Student: The target is a thioredoxin family protein from Cyclobacterium, and the binder is a nanobody.

Target sequence: MEIMEPLTLKKYLNENPAVLIYFFGEGCGVCQVLYPKIKKLITDEFPKIDLLKLDAGHHLKLAAQLRMLSVPGILLFMEGKEVFRSNGLVSITDIQAQIARPYGFLYGE

Starting design: EVQLVESGGGLVQAGGSLRLSCVASGITSGKILAAWYRQPPGNERDWVATIPNRTPVYADSVKGRFTVSRDNAKNTLYLQMNSLEPEDTATYYCWDMYESIWGQGTLVTVSS

Predicted structure:
């Protein structure tokens, strides 16, 4: 059963101005190493972003609708629109840079 | 590590009210970003409400009857349930968005 159904996510994205979705999978070692870094980055530098951690194996319908093809997967939505995505290997520095610009536009920071 | 403990469930007559609590420990962000889910007997877990940084979001079936709130000083999330119906009978769970973990659940039984 999917914790976050596609319709539920659509409501959430429409009601909240900044949401970052982190898809992980069972047995994904890269996901386990990367997630603490993403969590720290959002908590320390982008605290107005809602961070949502989802198991891709338990969210097959949602992943299909979002065209999430691999884990770790990162999607940033602002004002209901996808502004950034990453699949696979990407540095935390690149992720930070991709978040900072739209975050600054949205929150004047 | 983050742990969630729900409480406040019990037996209530239709039309009644209950307040559920979800106490979180091990939080490093200073805020609780969580959701309430429920599992009716013999059914799958259904989403009830999400408590994000700004605007809570509700399932259509509970909108107007249920309200979520938080007390960051106590690391506690609340679910105020009003105008309860027998269809609201379920085990209610708190789910943490940051670590994708569940509490143990608290049972709510609404009798007609």
């Amino acid at each position: 059963m999917e914790i976050m159904e596609p319709l539920t996510l659509k409501k959430y994205l429409n009601e909240n101005p900044a949401v970052l979705i982190y898809f992980f999978g069972e047995g994904c070692g890269v996901c386990q190493v990367l997630y603490p870094k993403i969590k720290k980055l959002i908590t320390d530098e982008f605290p107005k972003i809602d961070l949502l951690k989802l198991d891709a194996g338990h969210h097959l319908k949602l992943a299909a609708q979002l065209r999430m093809l691999s884990v770790p997967g990162i999607l940033l939505f602002m004002e209901g629109k996808e502004v950034f995505r990453s699949n696979g290997l990407v540095s935390i520095t690149d992720i930070q840079a991709q978040i900072a610009r739209p975050y600054g536009f949205l929150y004047g920071e | 590590e983050v742990q969630l403990v729900e409480s406040g469930g019990g037996l209530v007559q239709a039309g009644g009210s209950l307040r559920l609590s979800c106490v979180a420990s091990g939080i490093t962000s200073g805020k609780i970003l969580a959701a309430w889910y429920r599992q009716p007997p013999g059914n799958e877990r259904d989403w009830v409400a999400t408590i994000p940084n700004r605007t809570p979001v509700y399932a259509d079936s509970v909108k107007g009857r249920f309200t979520v709130s938080r007390d960051n000083a106590k690391n506690t999330l609340y679910l105020q349930m009003n105008s309860l119906e027998p269809e609201d009978t379920a085990t209610y769970y708190c789910w943490d968005m940051y670590e994708s973990i569940w509490g143990q659940g608290t049972l709510v039984t609404v009798s007609s």

How does this design sit?

Tutor: All structures and binding effects here come from computational prediction, not from laboratory measurement. Numbering is sequential along each chain rather than by antibody convention.

The binder's CDR3 loop lies along a target strand, with Met97 hydrogen-bonded backbone to backbone with target Lys53 and Glu99 forming a salt bridge with target Lys39. In CDR2, Pro52 rests on target Tyr12 and Asn16, while Asn53 bonds to target Asp50. Binder Tyr37, Trp95 and Trp102 gather around target Ile3. Each trial makes swaps in the parent sequence, the best binder so far.

Student: Would you rate Val57→Ile, Ala59→Gly and Trp95→Tyr as positive, negative or null for affinity?

Tutor: Negative, by prediction. Binder Val57 lies against target Lys11 and Glu15, Ala59 grazes that lysine, and Trp95 covers target Ile3, Leu52 and Leu54. A smaller ring may cover this hydrophobic patch less well, but the variant has no reliable pose to check.

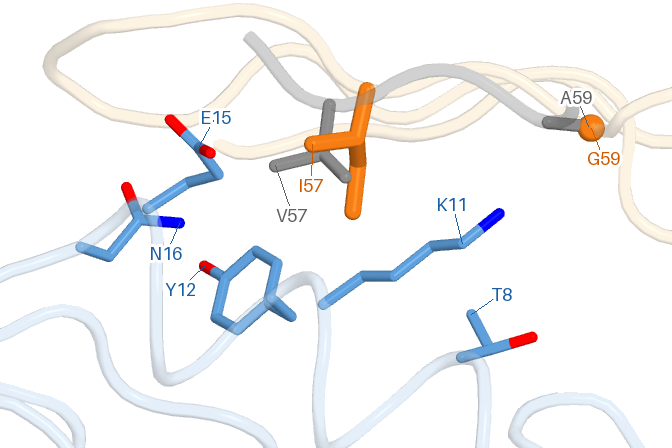
Val57→Ile and Ala59→Gly near target Lys11 and Glu15, with old side chains gray, new ones orange and target residues blue. Dashes in these pictures mark polar contacts in a single prediction; the description keeps to bonds found in a majority of the models.

Student: Does the Trp95→Phe, Ser100→Glu variant hold on more tightly?

Tutor: Seemingly not; its predicted grip loosens, and its placement is uncertain. The binder's ring at 95 shrinks again, and Ser100, which bonds to the backbone of target Lys53, becomes longer and charged. Either swap could be responsible.

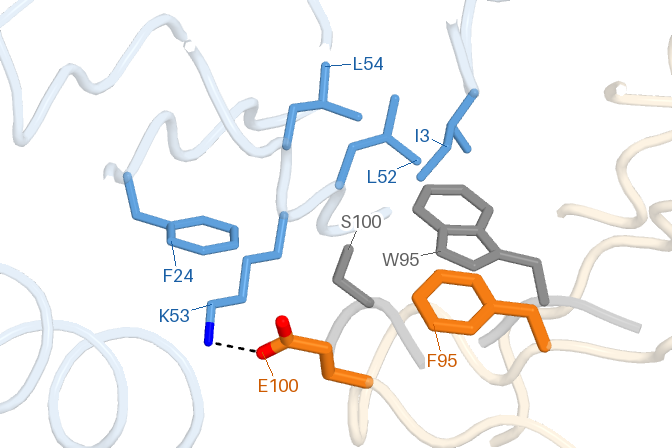
Trp95→Phe and Ser100→Glu beside target Ile3, Leu52, Lys53 and Leu54.

Student: Take Pro52→Val with Tyr98→Asn. Is it true, as my colleague thinks, that this binds more poorly than the parent sequence?

Tutor: Yes, according to the prediction, which finds no dependable pose. The binder gives up Pro52's ring against target Tyr12 and Asn16, and Tyr98's against target Leu51. Proline also restricts the backbone, so it may help shape CDR2.

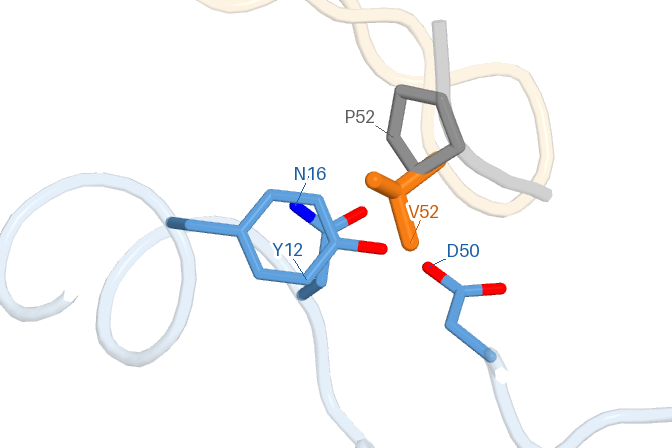
Pro52→Val, laid onto the parent sequence's pose, near target Tyr12 and Asn16.

Student: How do Ser29→Asn, Val57→Leu and Tyr98→Arg rate for affinity?

Tutor: Positive, the prediction says, and this becomes the parent sequence. Binder Leu57 meets target Thr8 and Lys11, where valine met Lys11 and Glu15. Arg98 trades tyrosine's contacts with target Tyr35 and Leu51 for a backbone pairing with target Lys53. Asn29 has no steady partner, whereas serine brushed target Thr43.

Elsewhere, binder Leu33 replaces Met97 against target Tyr12, Asn53 bonds to the backbone of target Glu15, and Trp95 reaches target His59. The gain may lie in this broad resettling, with no single swap to credit.

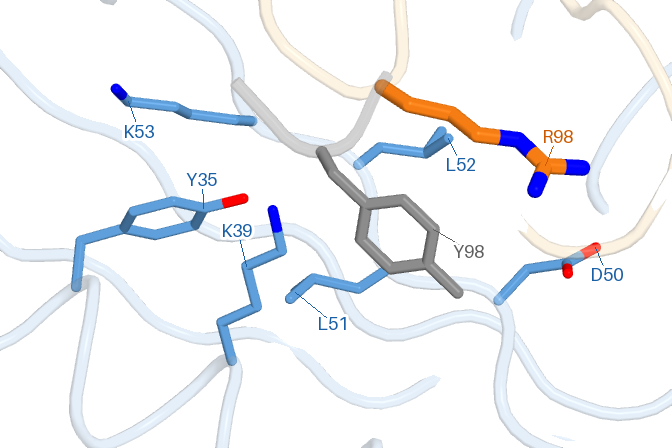
Tyr98→Arg among target Tyr35, Lys39, Leu51 and Lys53.

Student: Do Thr28→Ile and Glu99→Asp tighten the hold?

Tutor: Seemingly yes; predicted binding improves, and both are carried forward. Binder residue 28 has no steady contact before or after. The shorter Asp99 keeps the salt bridge to target Lys39 but drops a hydrogen bond that glutamate had acquired with target Tyr35.

The pose shifts, putting binder Leu33 on target Asp50, Trp47 on target Thr8 and Thr50 on target Tyr12, while the recent gains of binder Leu33, Asn53 and Trp95 disappear. These exchanges don't clearly explain the improvement.

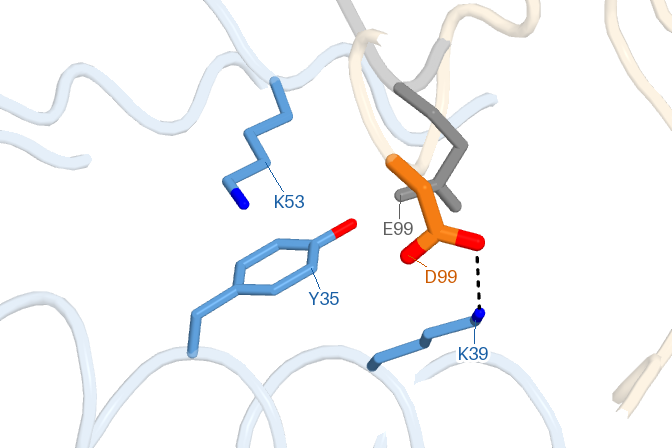
Glu99→Asp beside target Tyr35 and Lys39.

Student: For Pro52→Glu, Thr55→Tyr and Arg98→Trp, is my colleague correct to expect poorer binding?

Tutor: Yes, far poorer in the prediction, with no trustworthy pose. Binder Thr55 bonds to target Glu15 and Asn16, and Arg98 now contacts target Tyr35 and Leu51. Replacing binder Pro52 removes its ring from target Tyr12 and could bring a negative charge near target Asp50, a plausible cost.

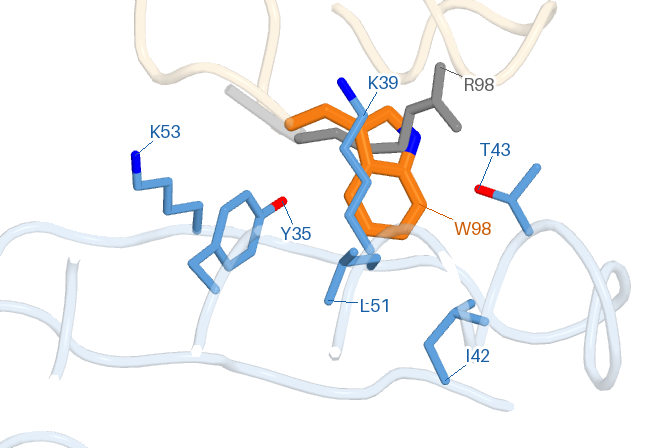
Arg98→Trp, overlaid on the parent sequence's pose, near target Tyr35, Lys39 and Leu51.

Student: Are Asn53→Arg, Thr55→Ser and Ser100→Gly positive, negative or null together?

Tutor: Strongly negative for predicted affinity, and the binder cannot be placed reliably. Its Asn53 bonds to target Asp50 through both backbone and side chain. Arginine offers a complementary charge but may be too long for that geometry. The binder also loses Thr55's methyl group and Ser100's light touch on target Phe24 and Lys53.

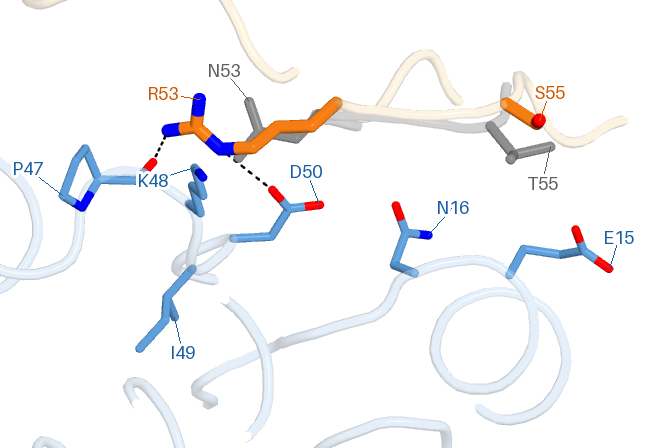
Asn53→Arg and Thr55→Ser near target Glu15, Asn16 and Asp50.

Student: Does the Leu57→Val, Ser100→Ile variant grip more tightly?

Tutor: Seemingly not; the modelled grip loosens greatly, leaving no clear pose. Binder Leu57 now spans target Lys11, Tyr12 and Glu15, and valine has less reach. Since the starting design docks with valine there, crowding by Ile100 near target Phe24 may matter too.

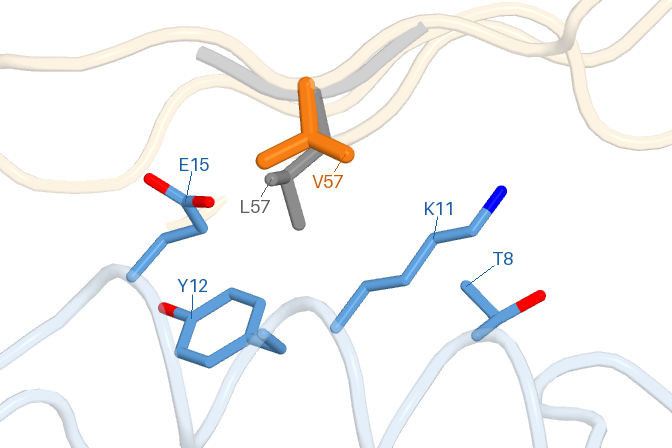
Leu57→Val, laid onto the parent sequence's pose, beside target Lys11, Tyr12 and Glu15.

Student: With Gly30→Val, Pro52→Leu and Leu57→Phe, is binding poorer, as my colleague thinks?

Tutor: Yes, it is predicted to be much poorer. Binder Gly30 skims target Thr43, while Pro52 and Leu57 both lean on target Tyr12. Each replacement is bulkier, so crowding is plausible, though there is no secure pose to show it.

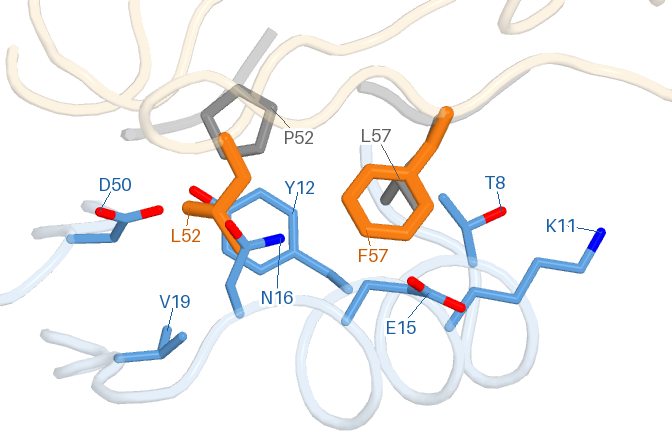
Pro52→Leu and Leu57→Phe, overlaid on the parent sequence's pose, around target Tyr12 and Asn16.

Student: How would you rate Thr55→Ser, Leu57→Ala and Arg98→Val?

Tutor: Strongly negative for computed affinity, with the docking unresolved. Alanine probably cannot fill binder Leu57's place on the target helix bearing Lys11 and Glu15. Ser55 and Val98 also offer less side chain, near target Glu15 and Leu51 respectively, so the losses may add up.

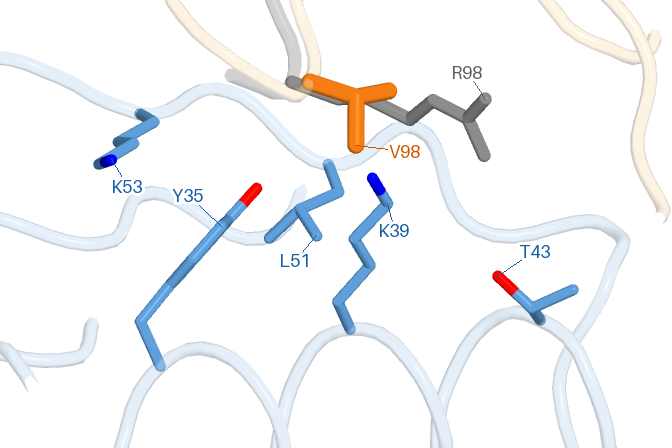
Arg98→Val near target Tyr35, Lys39 and Leu51.

Student: Do Leu33→Tyr, Thr55→His and Arg98→Trp give a tighter hold?

Tutor: Seemingly not; the predicted grip stays similar, and the parent sequence stands. Binder Trp98 keeps the contacts with target Tyr35 and Leu51 and lies against target Lys39, where arginine put like charges close together. Binder Trp95 gains contact with target Leu52, and Ser100 with target Lys53.

However, Tyr33 only grazes target Asp50, and His55 bonds to target Glu15 but not Asn16. Binder Asn53 and Arg54 also lose their backbone bonds to target Asp50 and Asn16. Gains in CDR3 may offset losses in the other loops.

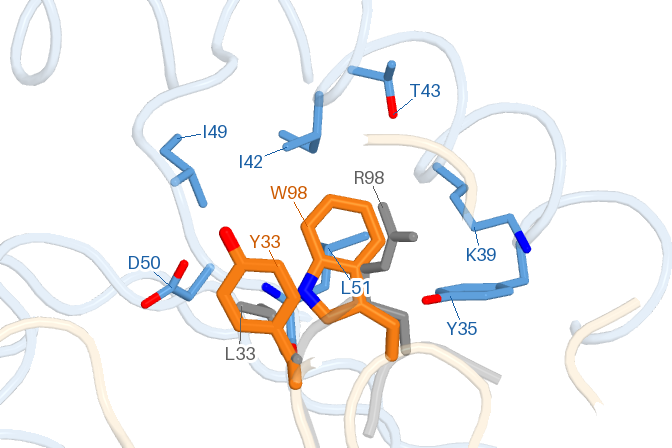
Arg98→Trp and Leu33→Tyr beside target Lys39, Asp50 and Leu51.

Student: Consider Asn29→Arg, Arg98→His and Ser100→Gly. Does my colleague's guess of weaker binding hold?

Tutor: Yes, predicted binding is far weaker, without a credible pose. Binder Asn29 now rests on target Thr43, where arginine may fit poorly. Histidine alters the residue contacting target Tyr35 and Leu51, and glycine may make CDR3 too flexible. These effects cannot be separated.

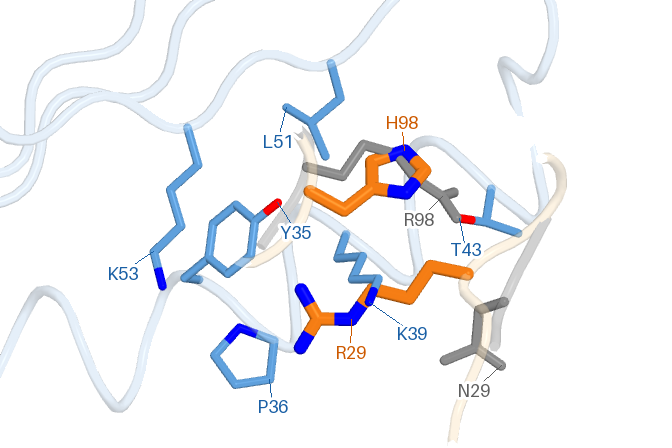
Arg98→His and Asn29→Arg, laid onto the parent sequence's pose, near target Tyr35, Lys39 and Thr43.

Student: Positive, negative or null for Asn53→Tyr with Leu57→Val?

Tutor: Strongly negative in the prediction, and no firm pose emerges. A large aromatic ring probably cannot reproduce the bonding of binder Asn53's amide to target Asp50. Valine again shortens the side chain facing target Lys11, Tyr12 and Glu15.

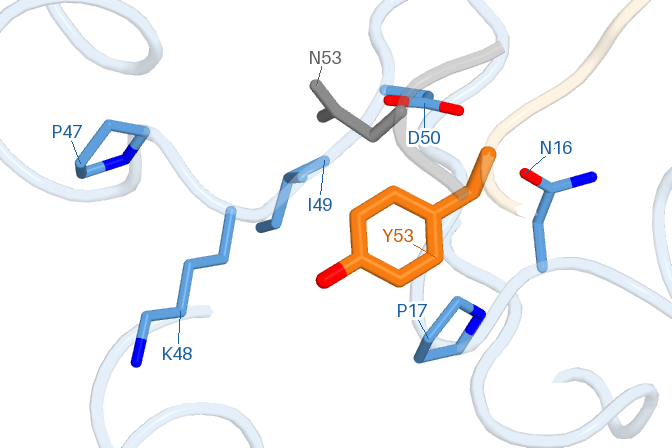
Asn53→Tyr near target Pro47, Ile49 and Asp50.

Student: Does the Arg54→Val, Asp99→Leu variant hold on more tightly?

Tutor: Seemingly not; its computed grip is far looser and its position unclear. Binder Arg54 lies on target Pro17 and bonds through its backbone to target Asn16, contacts that valine may disturb. Uncharged leucine cannot replace Asp99's salt bridge to target Lys39.

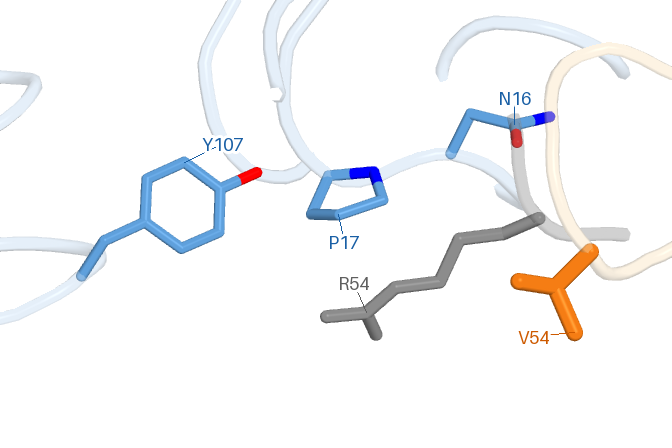
Arg54→Val, overlaid on the parent sequence's pose, beside target Asn16, Pro17 and Tyr107.

Student: With Asn53→Gln, Thr55→Tyr and Asp99→Glu, is binding poorer, as my colleague thinks?

Tutor: No, it is predicted to be far stronger, and this becomes the parent sequence. Binder Gln53 keeps the bonds to target Asp50 and, being one methylene longer, also reaches the backbone of target Pro47 and Ile49. Tyr55 lies against target Glu15 in place of threonine's hydrogen bond, retaining its backbone bond to target Asn16.

Glu99 preserves the salt bridge to target Lys39. Binder Arg98 leaves that like charge and target Leu51, and bonds to target Thr43. Better reach and less repulsion may both help, but no swap is isolated. With Tyr55 and Trp98 each tolerated in some setting, Pro52→Glu looks the likeliest cause of their earlier joint loss.

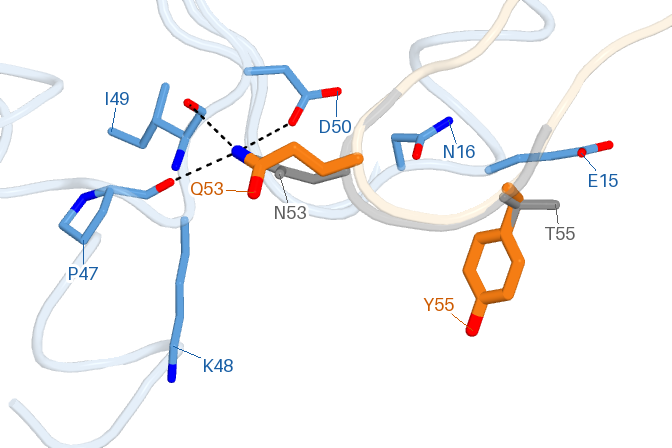
Asn53→Gln and Thr55→Tyr among target Glu15, Asn16, Pro47, Ile49 and Asp50.

Student: How do Leu33→Ile, Gln53→Asn and Ser100→Gln rate?

Tutor: Strongly negative for expected affinity, with no settled pose. Shortening binder Gln53 probably forfeits its reach to target Pro47 and Ile49. Earlier designs dock with asparagine, though, so altered branching at 33 against target Asp50, or added bulk at 100 against target Phe24 and Lys53, may contribute.

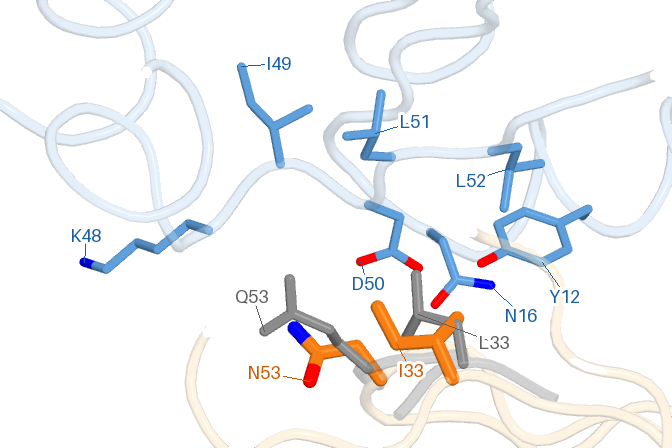
Gln53→Asn and Leu33→Ile, laid onto the parent sequence's pose, near target Ile49 and Asp50.

Student: Do Leu57→Tyr and Glu99→Trp tighten the grip?

Tutor: Seemingly not; it loosens sharply in the prediction, and the arrangement is uncertain. Tryptophan removes the binder's charge partner for target Lys39. Tyrosine's rigid ring may also fit poorly where leucine meets target Lys11, Tyr12 and Glu15.

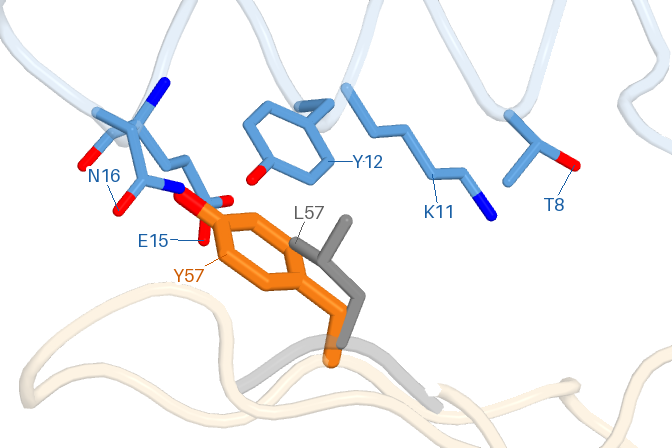
Leu57→Tyr, overlaid on the parent sequence's pose, beside target Lys11, Tyr12 and Glu15.

Student: For Asn29→Ser, Gln53→Asn and Arg98→Tyr, is my colleague correct to expect weaker binding?

Tutor: Yes, far weaker as modelled, with no convincing pose. Binder Asn29 only brushes target Lys39 and Thr43, so likelier costs are Gln53's bonds to the target backbone and Arg98's bond to target Thr43. All three swaps restore starting residues, suggesting that a residue's value depends on its neighbours.

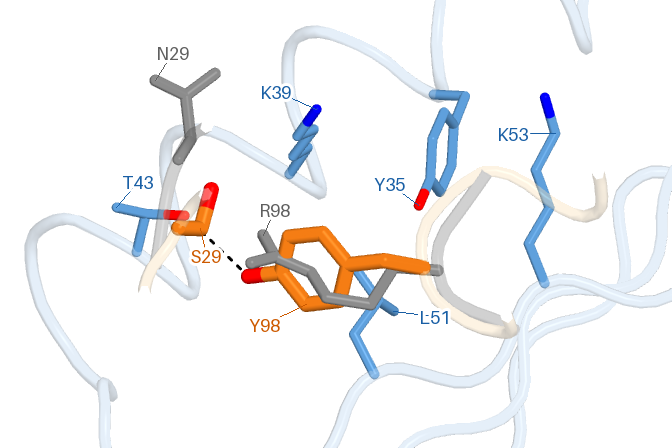
Arg98→Tyr and Asn29→Ser near target Tyr35, Lys39 and Thr43.

Student: Would you rate Thr50→Gly with Tyr55→Asn as positive, negative or null?

Tutor: Strongly negative for predicted affinity, and the placement is unreliable. Glycine removes the binder side chain resting on target Tyr12, while asparagine lacks the ring lying against target Glu15. Both may thin the cover over that helix.

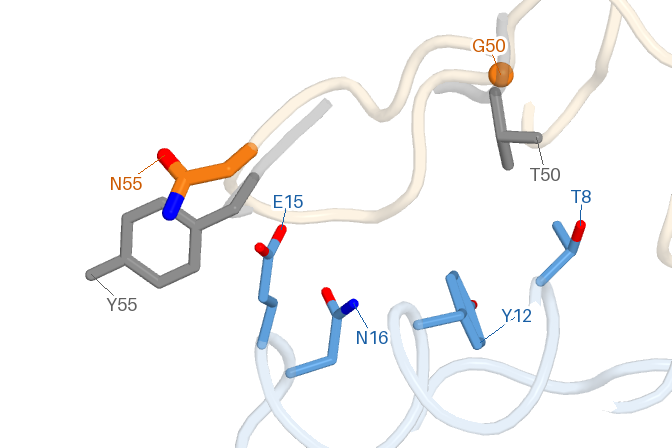
Tyr55→Asn and Thr50→Gly beside target Tyr12, Glu15 and Asn16.

Student: Which design comes out best overall?

Tutor: The best design is this one: EVQLVESGGGLVQAGGSLRLSCVASGIINGKILAAWYRQPPGNERDWVATIPQRYPLYADSVKGRFTVSRDNAKNTLYLQMNSLEPEDTATYYCWDMRESIWGQGTLVTVSS

It carries Thr28→Ile, Ser29→Asn, Asn53→Gln, Thr55→Tyr, Val57→Leu and Tyr98→Arg, with position 99 back at glutamate. It is predicted to bind far better than the start, and its interface is modelled with confidence.

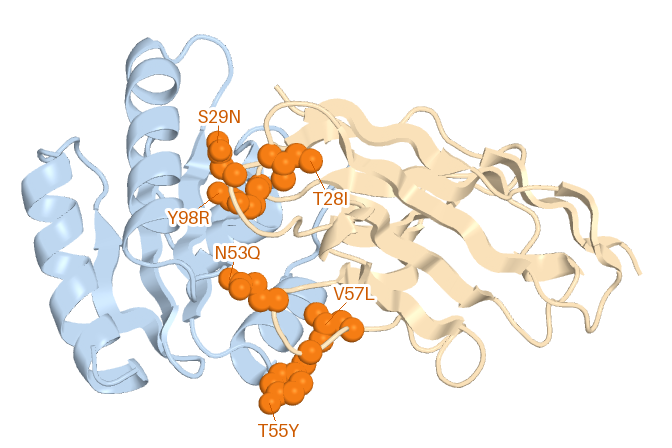
The whole final complex, with the target pale blue, the binder pale orange and side chains differing from the start as orange spheres.

Student: What does this target want from a binder?

Tutor: Because the swaps come in groups, preferences at single positions are inferences. In the binder's CDR2, the predictions favor glutamine at 53, an amide long enough to link target Asp50 with the nearby backbone. They favor Thr50, Pro52, Tyr55 and Leu57 as a close-fitting cover over target Lys11, Tyr12, Glu15 and Asn16.

In CDR3, they favor a large aromatic at 95, joining framework Tyr37 and Trp102 around target Ile3, an acid at 99 for target Lys39, and a small serine at 100. Binder Met97, never swapped, pairs with the backbone of target Lys53. Arg98 bonds to target Tyr35 and Thr43, although tryptophan is tolerated there in one combination.

The predictions disfavor binder variants that replace Pro52 or Ser100, shrink Trp95, put arginine or tyrosine at 53, make Leu57 smaller or aromatic, or remove the negative charge at 99.